Scientist: The target is a DUF4367 domain-containing protein from Bacteroidota: MKTQLKIFALFTLLLLYSCKENSDKVSKSNDADNEFLKTLVERQIGKSNYYISLPKDYVIEETNGEDFSVYHFYPADSTKKTDFSGGFYFGNHPSQFPPDSKSCTTENKKNRILGQDSNWTVYNCDGNYSVQTIIDSKSGENWNELLHIFGNTKSNKNLNNMLLIFSTMKKN

The starting minibinder is: NGRPSPEDRAEFDELSRALRRILAERDLSDEERDELRASHSKAGQMLLTGVIPPDHIRRALRRFREVVERLQ

Folding the sequences together gives this model.
């Protein structure tokens, strides 16, 4: 017991030392991310049992089709051209959006959402960024098994901020 | 804020009403039903999200109309 406790303490100390080096870099990045997250307000996504955290003065507009729901979020103040906007599709027939032109560049990013890993397609069309993914909605219903999430912005900083926003999505 | 044009929205709503009639009145195969629902969803996603260029929206609406007219 005493020997096992010392070994456990040593392993814990080694983990803390290694985390301290990476924690300083990750902590600085996490501090900026956490500061941004603190500015967000949790919102119900329309009448659904899903929630997402968005900046103040954002609007979520709900439109329901016969067998799908679409939500569009955007700043209430239309003069905020440098902000971001985007939306969600819940249904069984999502279609990945194409790039605006053939000259756009494409990359992939990873993010976690609704407790699952997701791969995000990112288009850069002359500094106009879009990001999207299609995942399991976790709805437990048969008409809306898939969730298509997408966003647009004109800055790389807001691209990261959108990914943080999307990671706040939860189902109650 | 990328609102859909009134003309495109009106066409989508008209085709959606036709879709409801087809689903209620026709005995569609699984493939026909899936094609109808998929064309409807694609047009709806593009039209209602506010971030898709008008040419892409119009192509999706044309496809949706073609499917509705074939199955009607």
């Amino acid at each position: 017991m005493k020997t096992q406790l010392k070994i456990f303490a040593l392993f814990t100390l080694l983990l803390l030392y290694s985390c301290k080096e990476n924690s300083d870099k990750v902590s600085k990045s996490n501090d900026a991310d956490n500061e941004f997250l603190k500015t967000l307000v949790e919102r119900q996504i329309g009448k659904s049992n899903y929630y997402i955290s968005l900046p103040k003065d954002y609007v979520i507009e709900e439109t329901n089709g016969e067998d799908f729901s679409v939500y569009h979020f955007y700043p209430a103040d239309s003069t905020k051209k440098t902000d971001f906007s985007g939306g969600f599709y819940f249904g069984n027939h999502p279609s990945q959006f194409p790039p605006d032109s053939k000259s756009c560049t494409t990359e992939n990013k990873k993010n976690r959402i609704l407790g699952q890993d997701s791969n995000w397609t990112v288009y850069n069309c002359d500094g106009n960024y879009s990001v999207q993914t299609i995942i399991d909605s976790k709805s437990g219903e048969n008409w809306n098994e898939l969730l298509h999430i997408f966003g647009n912005t004109k800055s790389n900083k807001n691209l990261n901020n959108m990914l943080l926003i999307f990671s706040t999505m939860k189902k109650n | 804020n990328g609102r859909p044009s009134p003309e495109d929205r009106a066409e989508f709503d008209e085709l959606s009403r036709a879709l409801r009639r087809i689903l209620a009145e026709r005995d569609l195969s699984d493939e026909e039903r899936d094609e109808l629902r998929a064309s409807h969803s694609k047009a709806g996603q593009m039209l209602l999200t506010g971030v898709i260029p008008p040419d892409h929206i119009r192509r999706a609406l044309r496809r949706f109309r073609e499917v509705v007219e074939r199955l009607q």

Colleague: Every structure and binding outcome here is predicted from a model of the interface, not measured.

Scientist: The first step is H40->W in the binder. Does it carry any binding penalty?

Colleague: Yes, a large predicted penalty. H40, on helix 2, rests against the target's G65, E66 and F68. With tryptophan the binder finds no reliable placement, perhaps because the double ring is too big for that spot.

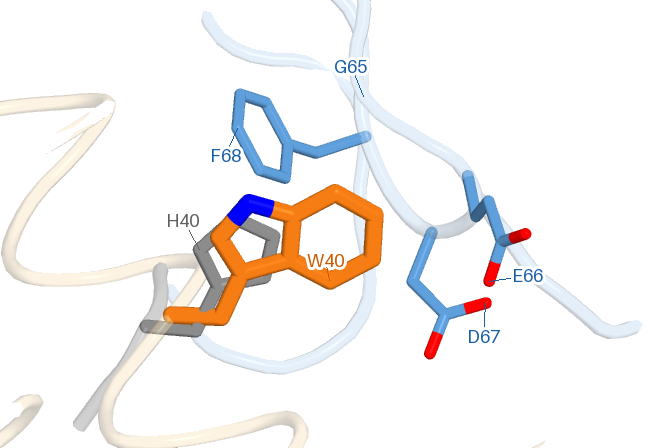
H40->W beside target G65, E66, D67 and F68, with the old side chain gray, the new one orange and target residues blue. These views use one predicted model apiece and draw its polar contacts as dashes; the description keeps to bonds found in a majority of the models.

Scientist: Does H40->K give the target a stronger partner than the baseline?

Colleague: No, a weaker one is predicted. Lysine forms a salt bridge with target E66 and a hydrogen bond to the G65 backbone. However, binder L19 loses touch with target E66, and binder R37 and S41 with target H93. Those losses may outweigh the new polar contacts.

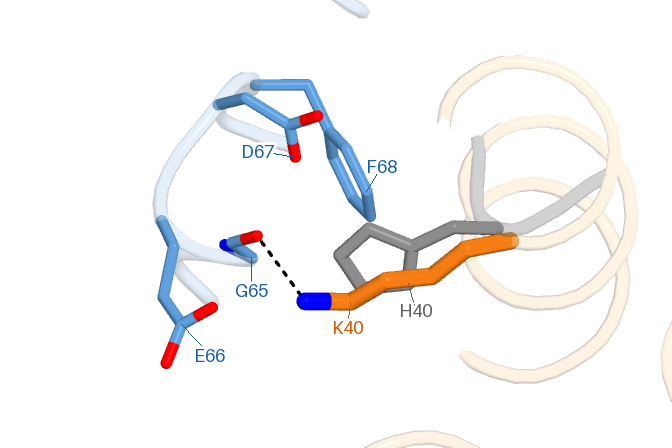
H40->K with target G65, E66, D67 and F68.

Scientist: What is the expected effect of S41->I on binding?

Colleague: It is expected to diminish binding. S41, on helix 2, sits among target F68, Y89 and H93 and hydrogen-bonds to Y89. Isoleucine adds branched bulk and lacks the hydroxyl, which may be why no convincing complex emerges.

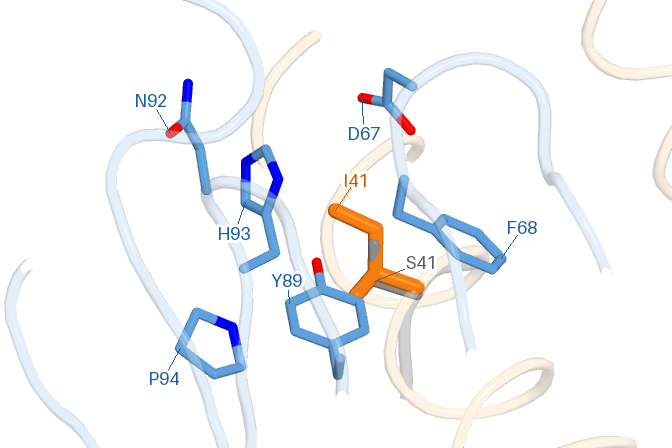
S41->I laid onto the earlier design's pose, near target F68, Y89 and H93.

Scientist: Any penalty from S41->L?

Colleague: Yes, a predicted penalty, again without a dependable pose. Leucine branches farther from the backbone than isoleucine, so the likelier problem is what they share: greater size and no way to hydrogen-bond to target Y89.

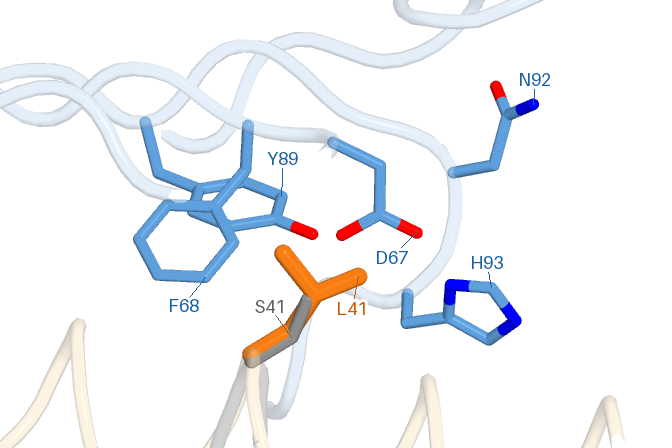
S41->L laid onto the earlier design's pose, near target F68, Y89 and H93.

Scientist: Do N1->V, A38->V, G50->L and H56->L together make a stronger partner?

Colleague: No, a weaker one in the prediction. In the baseline, loop residues N1 and G50 only graze target Y74 and H72, respectively. A38 on helix 2 meets target H93, and H56 on helix 3 meets target P98. The more hydrophobic variant cannot be placed with confidence, and no single replacement can be blamed.

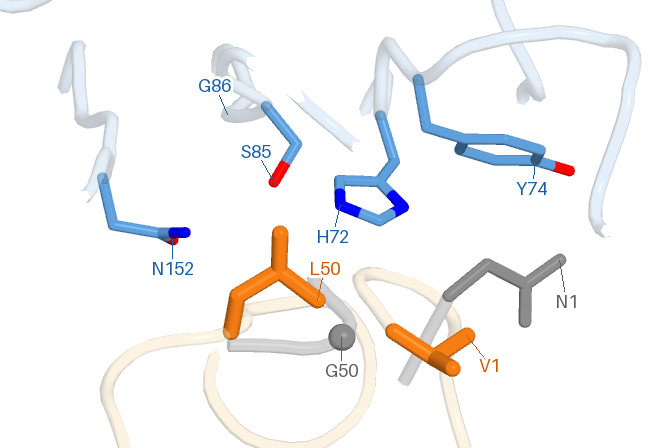
G50->L and N1->V with target H72, Y74, S85 and N152.

Scientist: How is R20->Q expected to affect binding?

Colleague: It is expected to weaken it. R20, on helix 1, forms a salt bridge with target E66. Glutamine is shorter and neutral, and the variant's docking is uncertain, which suggests that the charge pair helps position the binder. The starting design remains the baseline.

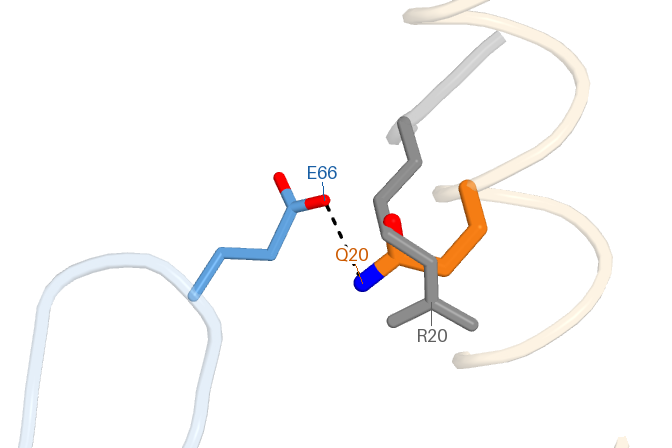
R20->Q with target E66.

Scientist: Is there a binding cost to I52->V?

Colleague: None; it is a large predicted bonus, and this becomes the baseline. Both side chains at this loop position touch target F97, but with valine, the binder's neighboring V51 reaches that ring too. Trimming a carbon may let the loop settle more snugly around it.

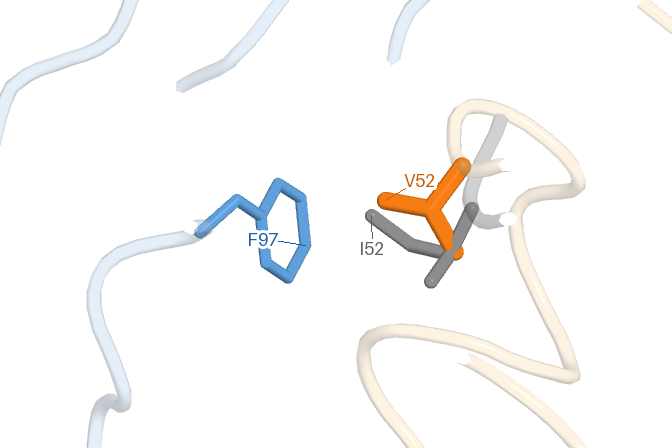
I52->V with target F97.

Scientist: Does the target get a stronger partner from R37->Y, H40->R, S41->Y and G44->Y?

Colleague: No, a far weaker one is predicted, with no trustworthy pose. All are on helix 2. Tyrosine cannot keep R37's salt bridge to target D67, and arginine replaces the H40 ring beside target F68. Large rings also replace S41, next to target Y89, and G44, which skims target F68 and V70. Crowding is plausible, but the effects cannot be separated.

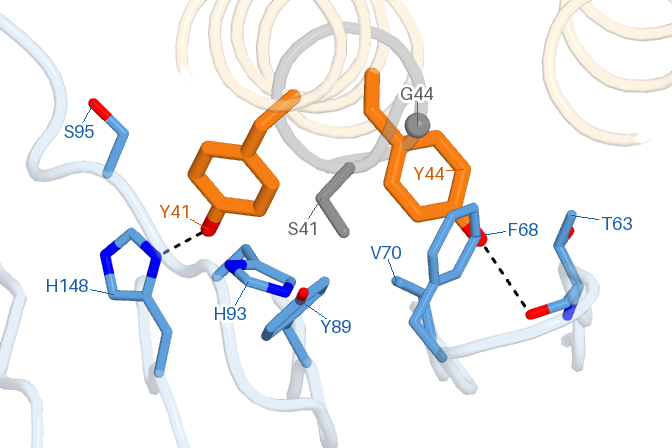
S41->Y and G44->Y with target F68, V70, Y89 and H93.

Scientist: What should I expect from N1->M, A38->R, K42->R and V51->A?

Colleague: Expect much weaker binding. Binder position 1 still just brushes target S85, and the new helix 2 arginines keep the old contacts with target H93 and S95. In the loop, alanine retains target F97 and F150 but no longer reaches N152. Binder D34 also loses its hydrogen bond to target H93, and binder L48 its contact with target V70. The added bulk and charge seem to bring nothing in return.

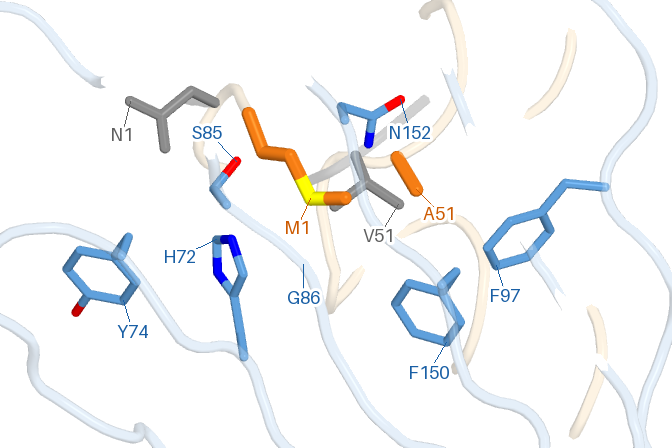
V51->A and N1->M with target S85, F97, F150 and N152.

Scientist: Any penalty from R3->H, F12->L, T49->I and V52->E?

Colleague: Yes, a predicted one. Near the binder's N-terminus, position 3 trades a salt bridge with target E61 for contact with Y74, although binder R9 picks up E61. L12 on helix 1 rests against target F68. In the loop, I49 touches target F97 but gives up F150 and the backbone hydrogen bond to H72, while binder E52 and V51 both lose F97. A charge probably suits that aromatic patch poorly, though this step doesn't isolate it.

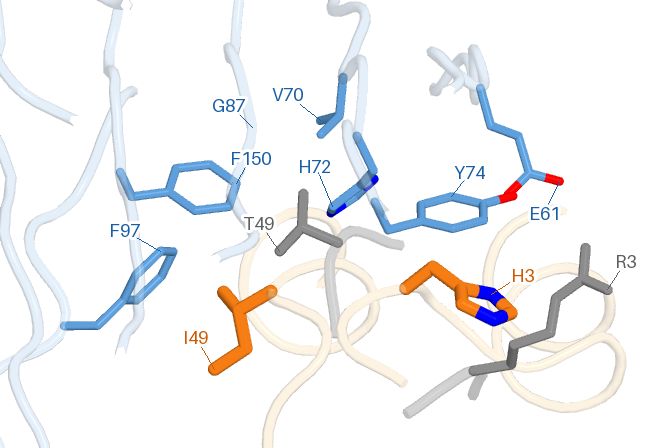
T49->I and R3->H with target E61, H72, Y74, F97 and F150.

Scientist: Is the binder a stronger partner with L23->K, R37->N, Q45->N and V51->T?

Colleague: No, it is modelled as far weaker. K23 on helix 1 gains a salt bridge to target E66, but N37 loses the one to target D67. On helix 2, Q45 hydrogen-bonds to target H148 and the backbone of H93 and S95; of these bonds, the shorter asparagine keeps only that to H148. Binder T51 loses target F97 and F150, and the binder's T49 backbone lets go of target H72. Several of these losses could contribute.

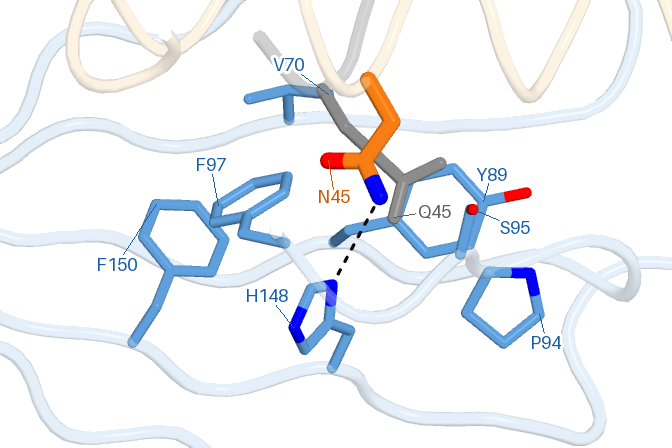
Q45->N with target Y89, P94, S95, F97 and H148.

Scientist: What is the expected effect of M46->A?

Colleague: Binding is expected to fall. M46, on helix 2, lies against target F97, whereas alanine makes no lasting contact. Binder T49 now touches F97, but apparently cannot make up for the long nonpolar side chain.

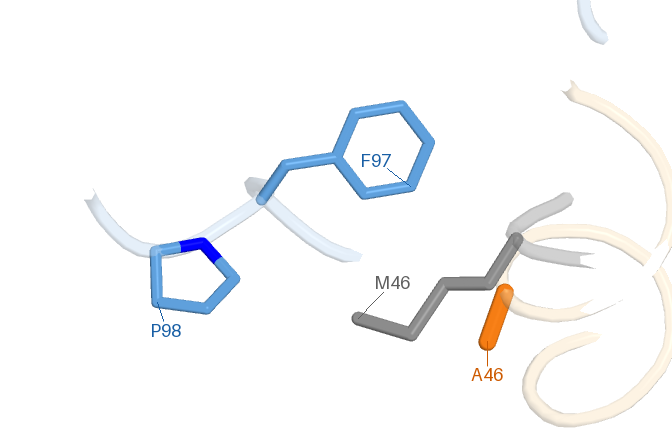
M46->A with target F97 and P98.

Scientist: Does S41->W cost any binding?

Colleague: Yes, a great deal in the prediction, and the binder has no settled position. As with isoleucine and leucine, the space among target F68, Y89 and H93 seems better suited to a small hydrogen-bonding residue.

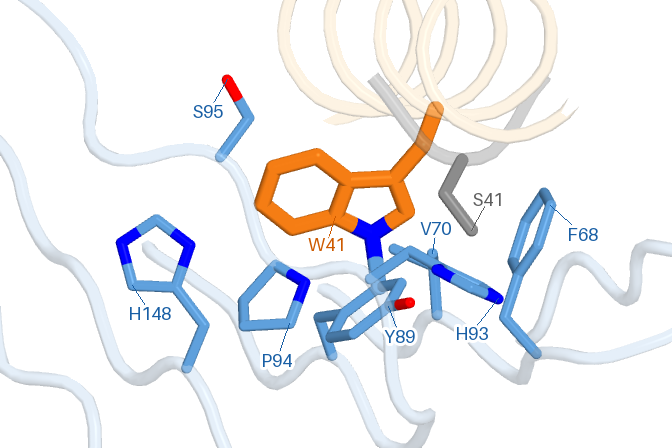
S41->W with target F68, Y89, H93 and H148.

Scientist: Does D55->R make a stronger partner than the baseline?

Colleague: Yes, a stronger one is predicted, and it is carried forward with V52. D55, on helix 3, has no persistent target contact. Arginine reaches the backbone of target D100 with a hydrogen bond, and binder H56 gains one to the backbone of target P99. Swapping a negative charge for a positive one near D100 may also help.

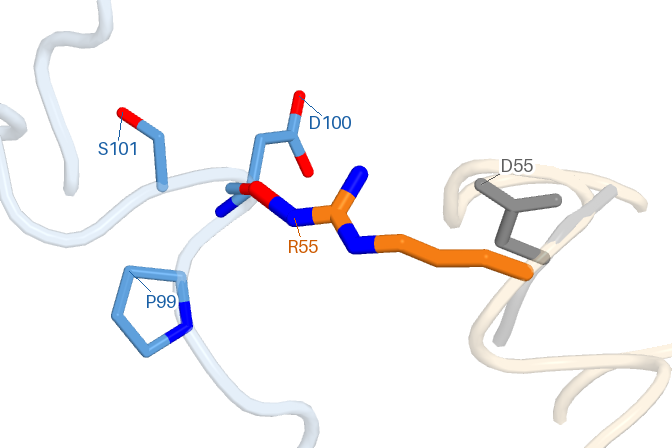
D55->R with target P99, D100 and S101.

Scientist: What is D34->P expected to do?

Colleague: It is expected to diminish binding sharply. Proline removes the hydrogen bond from this helix 2 position to target H93, and may distort the helix. Distant contacts shift too: the binder's N-terminal loop gains contacts with target H72 and Y74, while binder V51 and H56 lose hydrogen bonds to target N152 and P99.

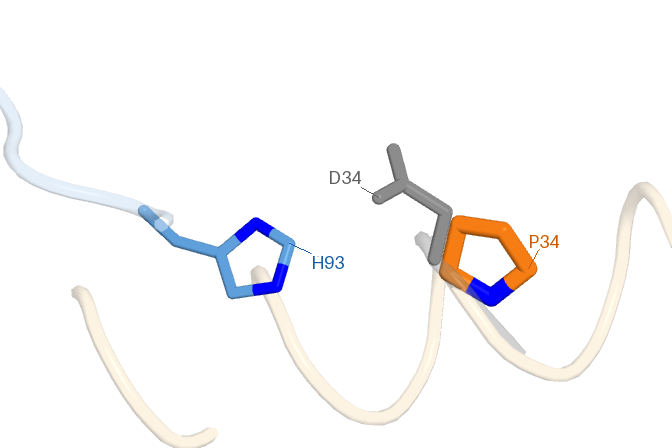
D34->P with target H93.

Scientist: Any penalty from L48->F, T49->S, R55->K and H56->F?

Colleague: None; it is a predicted bonus, and all four enter the baseline. F48, on helix 2, covers target T63 and V70 as leucine does. S49 keeps its backbone hydrogen bond to target H72 and its contact with F150, and now leans on F97 instead of H72. K55 preserves the bond to the target's D100 backbone. F56 stays on target P98 and adds D100, giving up the hydrogen bond to P99. Elsewhere, binder L23 leaves target E66, and binder V51 loses its hydrogen bond to target N152. The new rings may fill space better, but the contacts don't clearly explain the gain.

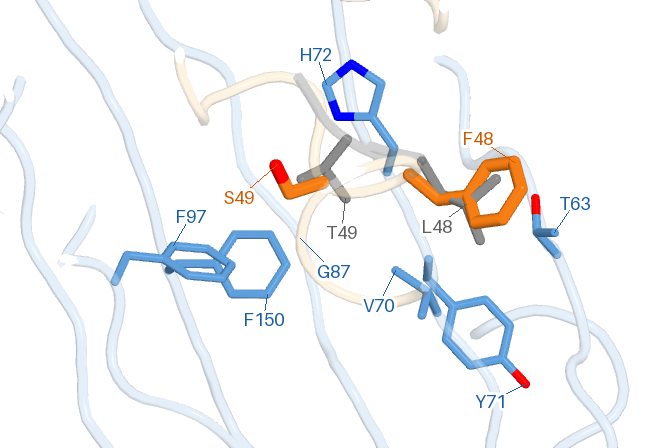
T49->S and L48->F with target T63, V70, H72, F97 and F150.

Scientist: Does G44->W give the target a stronger partner?

Colleague: No, a far weaker one is predicted. G44, on helix 2, lies close to target F68 and V70 with hardly any contact. The tryptophan variant yields no credible complex, so what looks like a gap may be a place where the helix needs to pass close to the target.

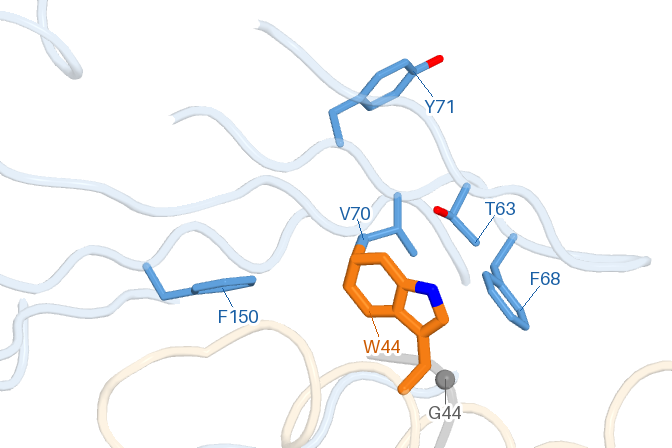
G44->W with target T63, F68, V70 and F150.

Scientist: Which design ranks best overall?

Colleague: The one carrying L48->F, T49->S, I52->V, D55->K and H56->F relative to the start. It is predicted to bind far better than the starting design, with a confidently modelled interface. Its sequence is: NGRPSPEDRAEFDELSRALRRILAERDLSDEERDELRASHSKAGQMLFSGVVPPKFIRRALRRFREVVERLQ

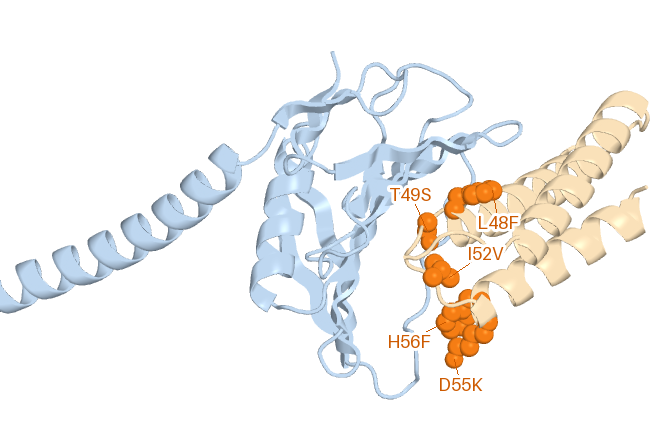
The whole final complex, with the target pale blue, the binder pale orange and side chains that differ from the start as orange spheres.

Scientist: So what does this target want from a binder?

Colleague: The predictions favor a closely fitting helix 2. That means a small serine at 41 to hydrogen-bond to target Y89, and a glutamine at 45, long enough to reach target H148 and the backbone of H93 and S95. Binder D34 bonds to target H93, and binder H40 fits beside target F68. Arginines at 20 and 37 pair with the target's acidic E66 and D67.

They also favor nonpolar cover for target F97 from binder M46, V51 and V52, with valine preferred to isoleucine at 52. A long, positive side chain at 55 reaches the target's D100 backbone. Phenylalanines at 48 and 56 and serine at 49 are supported only as part of a group.

They disfavor bulk at binder positions 41 and 44, tryptophan or lysine at 40, proline at 34, and replacements that remove R20's charge or M46's reach.